# Mutating a minibinder against a protein adenylyltransferase

The target is a protein adenylyltransferase, or possibly one domain of it.

Target sequence: MKTLNKMKAQLEMLKPLLKEKFEVETIGVFGSYSRGEQTKKSDVDVLVVFSEDAHVGFFKFLELEEFLSQKIGVKVDLVTKDALKPMLKERILKEIVYA

Starting binder: SRLRRAARELRRLIEEISDPSVARRRSRREFRRELLRIFAEIFAEDPELARRADEAANRAVGRIPRSLSSEEYRRAFIRVLRILLEIVERELRR

Folding the sequences together gives this model.
């Protein structure tokens, strides 16, 4: 079972590529993996913030999610900060672990 | 042609996913991967057309469904496929 620390290290190594190819400014892990509650079947919840002038649309976002899933080896559920429901935003931001 | 092949594939996928019994044969991830493959094939050498298609899809369904029911996901996928098909058919008429 993959751990939060291992995922964080993998994301840290990927950050230059994520910025260059996908315009990612900030990336973090939240949800069950950040709380240590994951199972072998758990998706990993990943939050991204793109650069201010980013042009990341529907297909590029799907490509990024698939790329991260492949590199991490666990299914990634990718979200943006502005897409978080207001009720969940405070909780997620308290538990998120940034790479 | 590449566009004619893409149109045939898009029509076939729309037909497939429109039948709920058939649509259950593929996982959400499998549908997303197929959509990415078709997008790449259709628009590989036309960055401007790809950008227009990407923007149109984003406007219609947003970035990615997060907590969609199976039916909501299916409807969103159909909307994206129809947008791509309309774009391809318009290009074929030029």
């Amino acid at each position: 079972m993959k751990t939060l620390n291992k995922m964080k290290a993998q994301l840290e190594m990927l950050k230059p590529l994520l910025k260059e190819k996908f315009e990612v400014e900030t990336i973090g892990v939240f949800g069950s993996y950040s709380r240590g509650e994951q199972t072998k079947k758990s998706d990993v919840d990943v939050l991204v913030v793109f650069s201010e002038d980013a042009h990341v649309g529907f297909f590029k976002f799907l490509e990024l999610e698939e790329f991260l899933s492949q590199k991490i080896g666990v299914k990634v559920d990718l979200v943006t900060k502005d897409a978080l429901k207001p009720m969940l935003k405070e909780r997620i931001l308290k538990e998120i672990v940034y790479a | 042609s590449r566009l004619r092949r893409a149109a045939r594939e898009l029509r076939r996928l729309i037909e497939e996913i429109s039948d709920p019994s058939v649509a259950r044969r593929r996982s959400r991830r499998e549908f997303r991967r197929e959509l990415l493959r078709i997008f790449a094939e259709i628009f590989a050498e036309d960055p401007e057309l790809a950008r227009r298609a990407d923007e149109a899809a984003n406007r219609a369904v947003g970035r990615i469904p997060r907590s969609l029911s199976s039916e909501e996901y299916r409807r969103a996928f159909i909307r994206v496929l129809r947008i791509l098909l309309e774009i391809v058919e318009r290009e074929l008429r030029r």

All structures here are computer models, so every effect on binding is a prediction rather than a measurement.

## R29M/R33E

In the starting binder, our first reference, R29 grazes the target's E66, S69 and K75, while R33 forms a salt bridge with E66. The variant ranks about the same, so the reference stays. M29 rests against target K75, and E33 puts a negative charge beside E66. Either the bridge matters little or the two mutations offset each other.

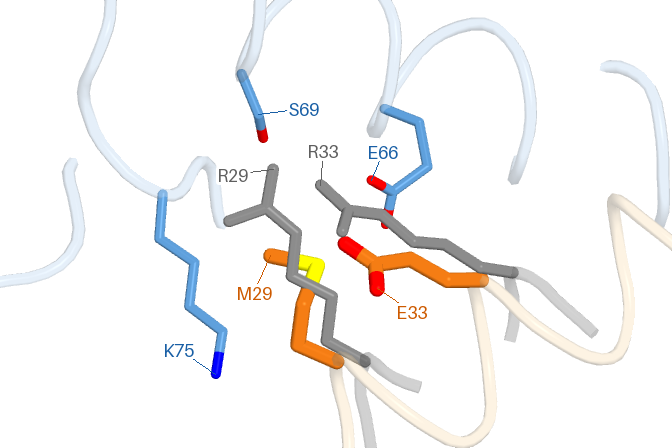
R29M/R33E near target E66, S69 and K75, with old side chains in gray, new ones in orange and target residues in blue. In every panel, a dashed line is a polar contact in that particular model; the text counts only contacts that most of the models share.

## L35F/A53K

Binder L35, on helix 3, sits against target F58 and F59, and A53, on helix 4, just reaches F59. Predicted affinity decreases, and the binder can no longer be placed reliably. Either larger side chain might crowd the target's phenylalanines.

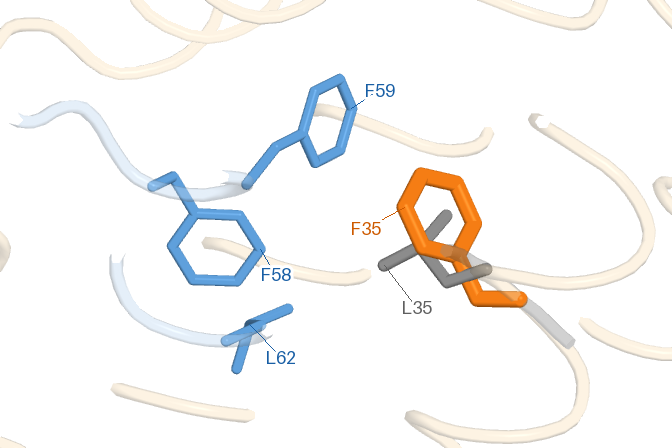
L35F beside target F58, F59 and L62.

## R29K/D54W

Binder R29 makes only light contact, but D54 lies against target G57 and F59 and hydrogen-bonds to the backbone of F58 and F59. The predicted effect is negative, with no dependable binding pose. Tryptophan cannot accept hydrogen bonds as aspartate does, making D54W the likelier cause, though R29K may contribute.

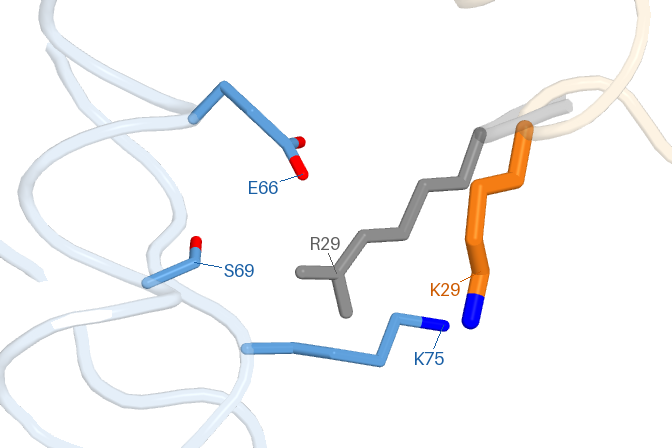
R29K near target E66, S69 and K75, with the variant overlaid on the earlier design's pose.

## A53P

Binder A53, at the edge of target F59, now changes alone. The variant ranks worse, and its placement is uncertain. Proline lacks the backbone NH that a helix relies on, so it may distort helix 4 right beside D54.

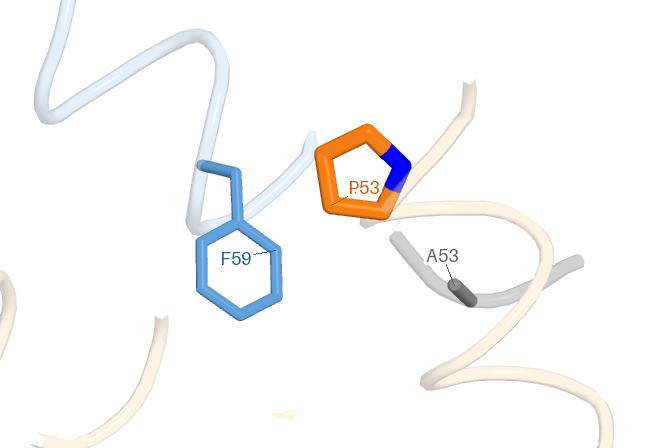
A53P next to target F59.

## R32E

Binder R32, on helix 3, leans on target L62 and forms a salt bridge with E65. Reversing its charge increases predicted affinity, and this variant becomes the reference.

E32 keeps the L62 contact but sits near the similarly charged E65, which should be unfavorable. Elsewhere, however, binder R66 gains a salt bridge with E65, and R29 hydrogen-bonds to target S69. Removing one arginine may free E65 to pair with another.

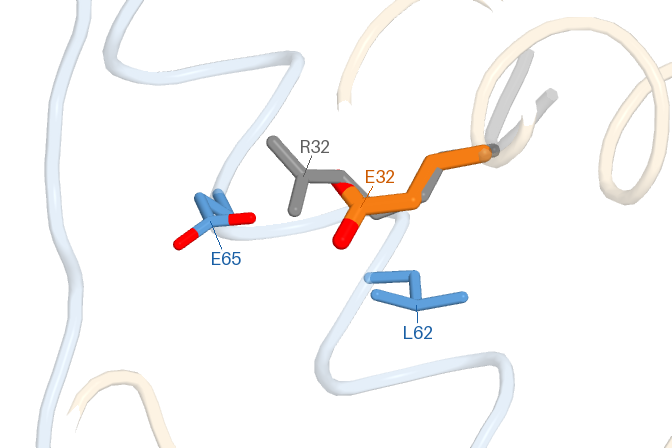
R32E with target L62 and E65.

## E32K

Lysine restores a positive charge where binder E32 meets target L62 and E65. The ranking is essentially unchanged, and E32 stays. K32 bridges to E65, while binder R66 loses that partner and R29 loses its bond to target S69. This looks like an even trade, with two binder positions competing for one carboxylate.

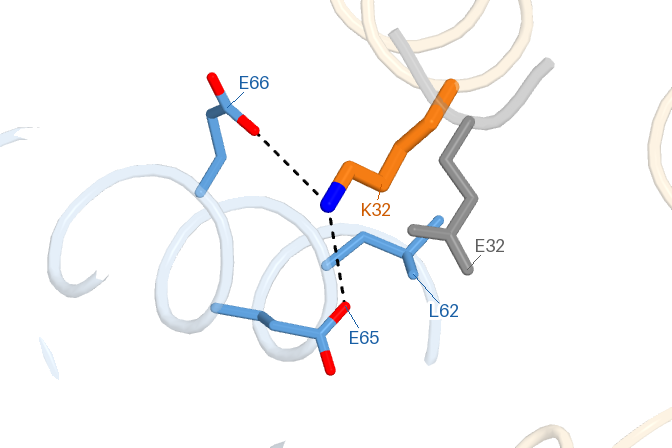
E32K with target L62, E65 and E66.

## E32L/S67A

Binder E32 contacts target L62, while S67, in a binder loop, brushes target K85. Replacing both has a negative predicted effect. The model settles on no convincing pose, so contacts cannot tell us which mutation is responsible.

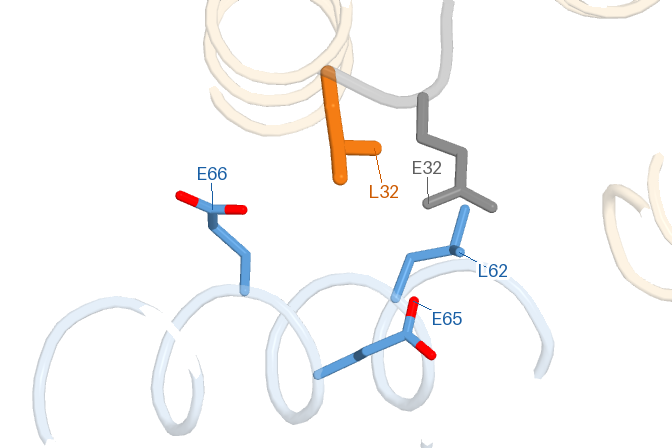
E32L from the double mutant, near target L62, E65 and E66.

## E32L

Here leucine replaces binder E32, beside target L62 and E65, with S67 left intact. This variant also ranks worse. L32 still touches L62, and binder A57 and V80 gain contact with target F59. The like-charge pairing is gone too, so the contacts do not explain the decline.

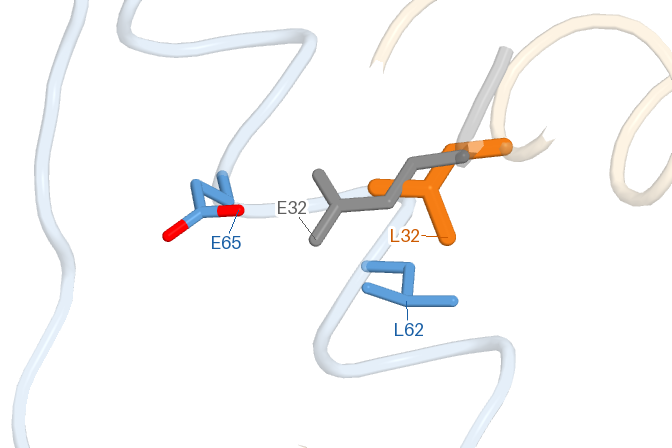
E32L alone, near target L62 and E65.

## E32Y

Next, an aromatic ring takes the place of binder E32 against target L62. Predicted affinity decreases, although Y32 preserves that contact. The site may prefer charged side chains to more hydrophobic ones, but charge cannot be the whole story, since arginine ranks below glutamate.

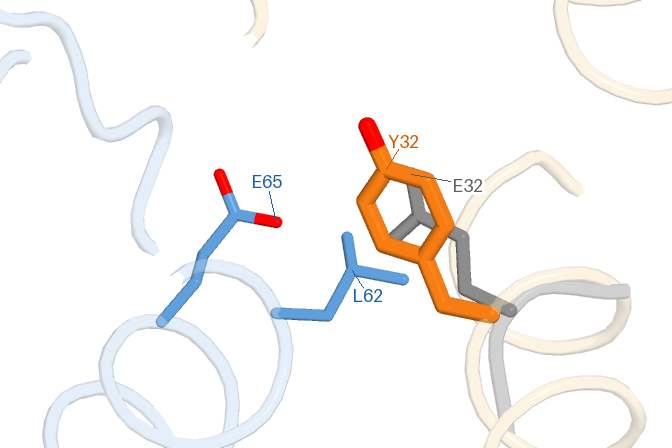
E32Y beside target L62 and E65.

## V80T/L84K

On binder helix 5, V80 touches target F58 and L84 touches F59. The predicted effect is strongly negative, and no reliable complex emerges. Burying a hydroxyl and a charge against aromatic rings is probably costly and could also unsettle the binder's core. The two effects cannot be separated here.

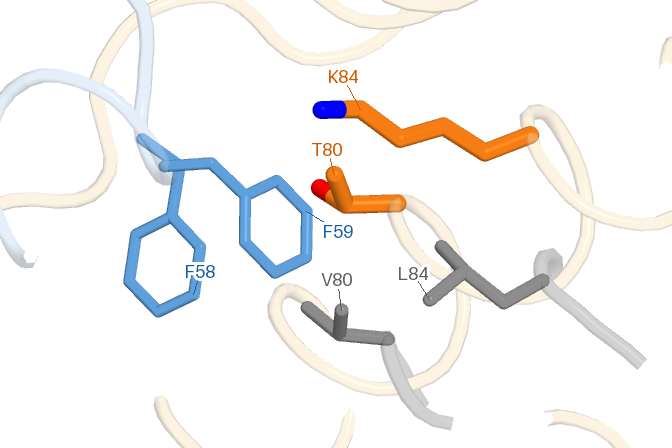
V80T/L84K with target F58 and F59.

## L36Y/D54N

Binder L36 lies against target L62 and E63, while D54 hydrogen-bonds to the backbone of target F58 and F59. The pair of mutations ranks worse. Y36 keeps the leucine's partners, but N54 loses those hydrogen bonds and merely touches F59. That loss is a plausible cause, despite new bonds from binder N58 and R66 to the target backbone, though the tyrosine's bulk could also matter.

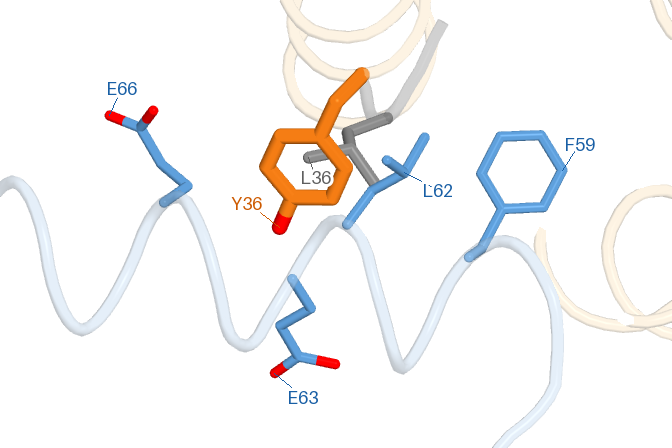
L36Y among target F59, L62, E63 and E66.

## F39Y/N58L

Binder F39, on helix 3, contacts target F59, and binder N58, on helix 4, contacts target G57. Predicted affinity increases sharply, and both mutations join R32E in the reference.

Y39 stays on F59, while L58 reaches target F58 as well as G57. Binder L36 now also meets F59, D54 bonds to the G57 backbone, and R29 swaps target S69 for a salt bridge with D43. Better hydrophobic coverage of the phenylalanines may outweigh the loss of binder L35's contact with F58 and R66's bridge to target D77. Neither mutation can take the credit alone.

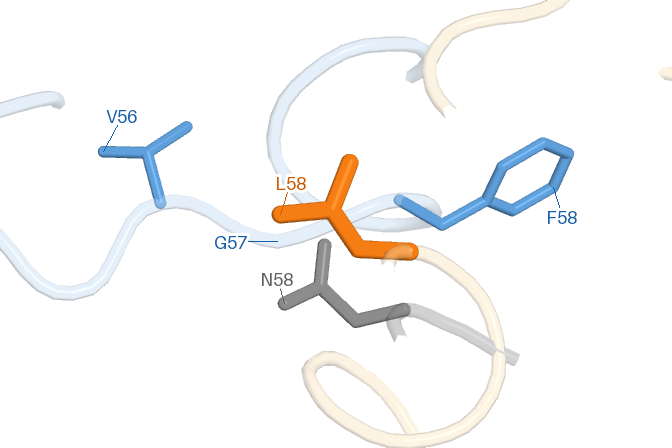
N58L beside target V56, G57 and F58.

## P65T

Binder P65 sits in the loop after helix 4 and has no lasting contact with the target. The predicted effect is neutral, so proline stays. T65 makes no stable contact either. Binder R66 shifts its salt bridge from target E65 to D77 and R29 loses target D43, suggesting some leeway in these pairings.

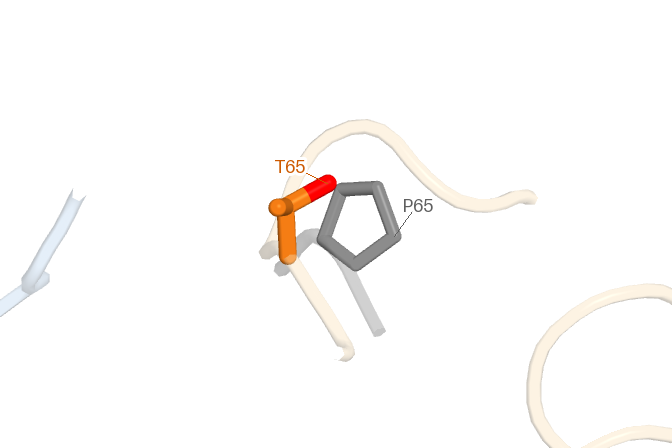
P65T, with no target residue close enough to show.

## S67G

In the same loop, binder S67 has no persistent target contact in the current reference. With glycine there, the variant ranks far worse. G67 finds no partner, while neighboring R66 leaves target E65 and D77 for D45. Glycine's flexibility may loosen the loop that positions this arginine.

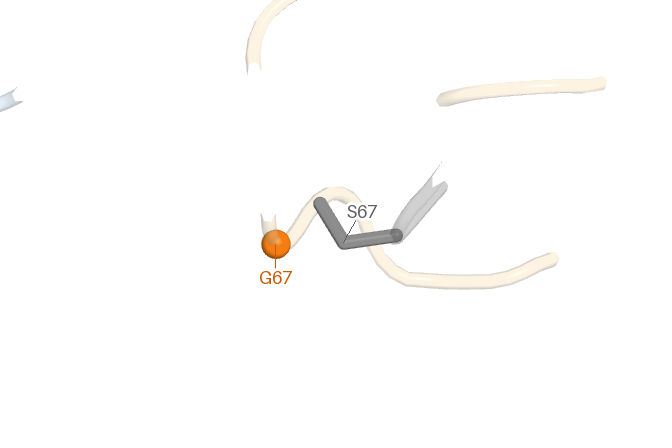
S67G, with no target residue within drawing range.

## R66G

Binder R66 itself forms a salt bridge with target E65 and rests against D77. Removing its side chain greatly decreases predicted affinity. G66 only skims the target around F61 and L78, and binder L36 and D54 lose their recently gained contacts with target F59 and G57. Both the missing arginine and a floppier loop could contribute.

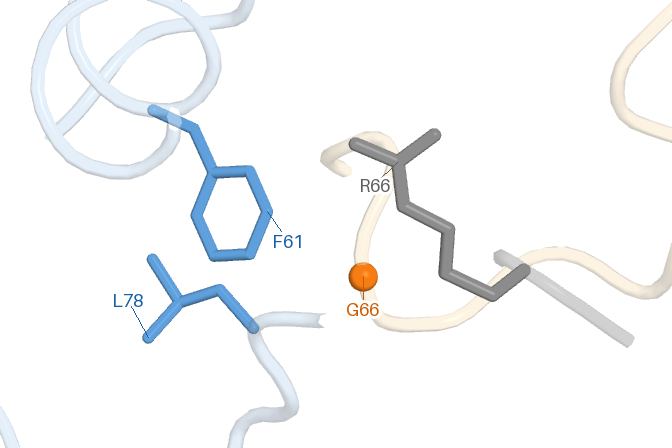
R66G near target F61 and L78, with the old binder overlaid on the new pose.

## A53Q

Binder A53, in marginal contact with target F59, becomes glutamine, a residue well suited to helices. The predicted effect is negative. Q53 hardly engages F59, binder R63 loses its bond to the target G57 backbone, and R29 loses its bridge to target D43. Taken with the proline and lysine variants, this suggests that a small, helix-friendly residue fits best.

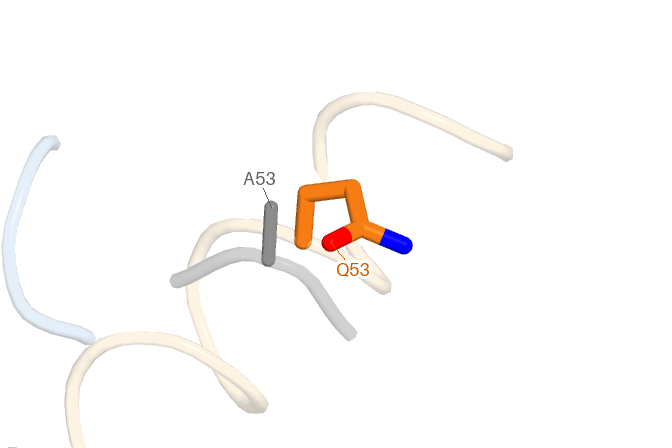
A53Q, with no target residue near enough to draw.

## F77M

Binder F77, on helix 5, makes no consistent contact with the target. The methionine variant ranks better and becomes the reference. M77 only grazes target F58, so the contacts explain little. A flexible side chain may help the binder's core settle around that ring.

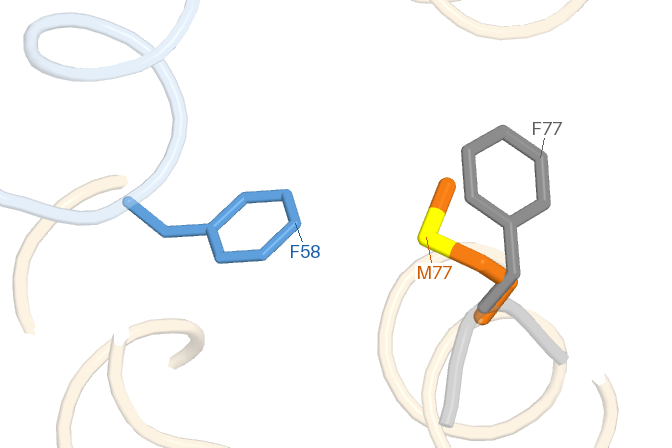
F77M near target F58.

## L58H

Binder L58 covers target G57 and F58. With histidine, predicted affinity holds about level, and leucine is kept. H58 retains only the G57 contact, and binder R63 loses its bond to that residue's backbone. Leucine's contact with F58 therefore seems dispensable here, which cautions against crediting it for the earlier gain.

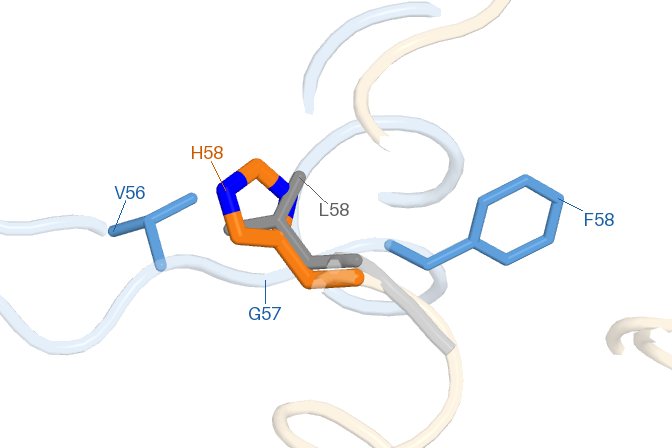
L58H beside target V56, G57 and F58.

## The final design and what the target wants

The best design carries R32E/F39Y/N58L/F77M. It ranks far better than the start, and its interface is predicted with confidence.

Final binder: SRLRRAARELRRLIEEISDPSVARRRSRREFERELLRIYAEIFAEDPELARRADEAALRAVGRIPRSLSSEEYRRAMIRVLRILLEIVERELRR

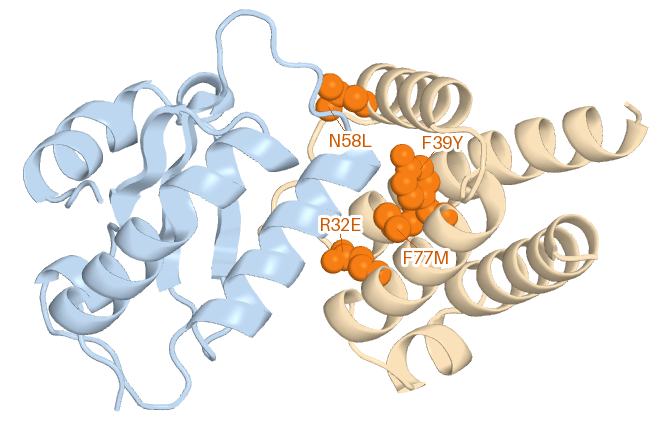
The final complex, with the target in pale blue, the binder in pale orange and the mutated side chains as orange spheres.

The predictions favor a hydrophobic cradle around target F58 and F59, built from binder L35, L36, Y39, A57, L58, V61, I64, V80 and L84, with M77 at its edge. Position 58 also accepts histidine. Beside this cradle, they favor aspartate at binder position 54, which hydrogen-bonds to the target backbone from G57 to K60, and alanine at 53.

Around the rim, the modeled binder uses arginines: R63 bonds to the backbone of target V56 and G57, while R29, R33 and R66 pair with target acids. R66 has the strongest support, whereas R29 and R33 can be replaced together at little apparent cost. Binder position 32 does best with glutamate or lysine, so the nearest target charge is a poor guide by itself.

The predictions argue against glycine at binder positions 66 and 67, leucine or tyrosine at 32, and proline or glutamine at 53. On the less direct evidence of paired mutations, they also discourage replacing D54 or putting polar side chains at 80 and 84.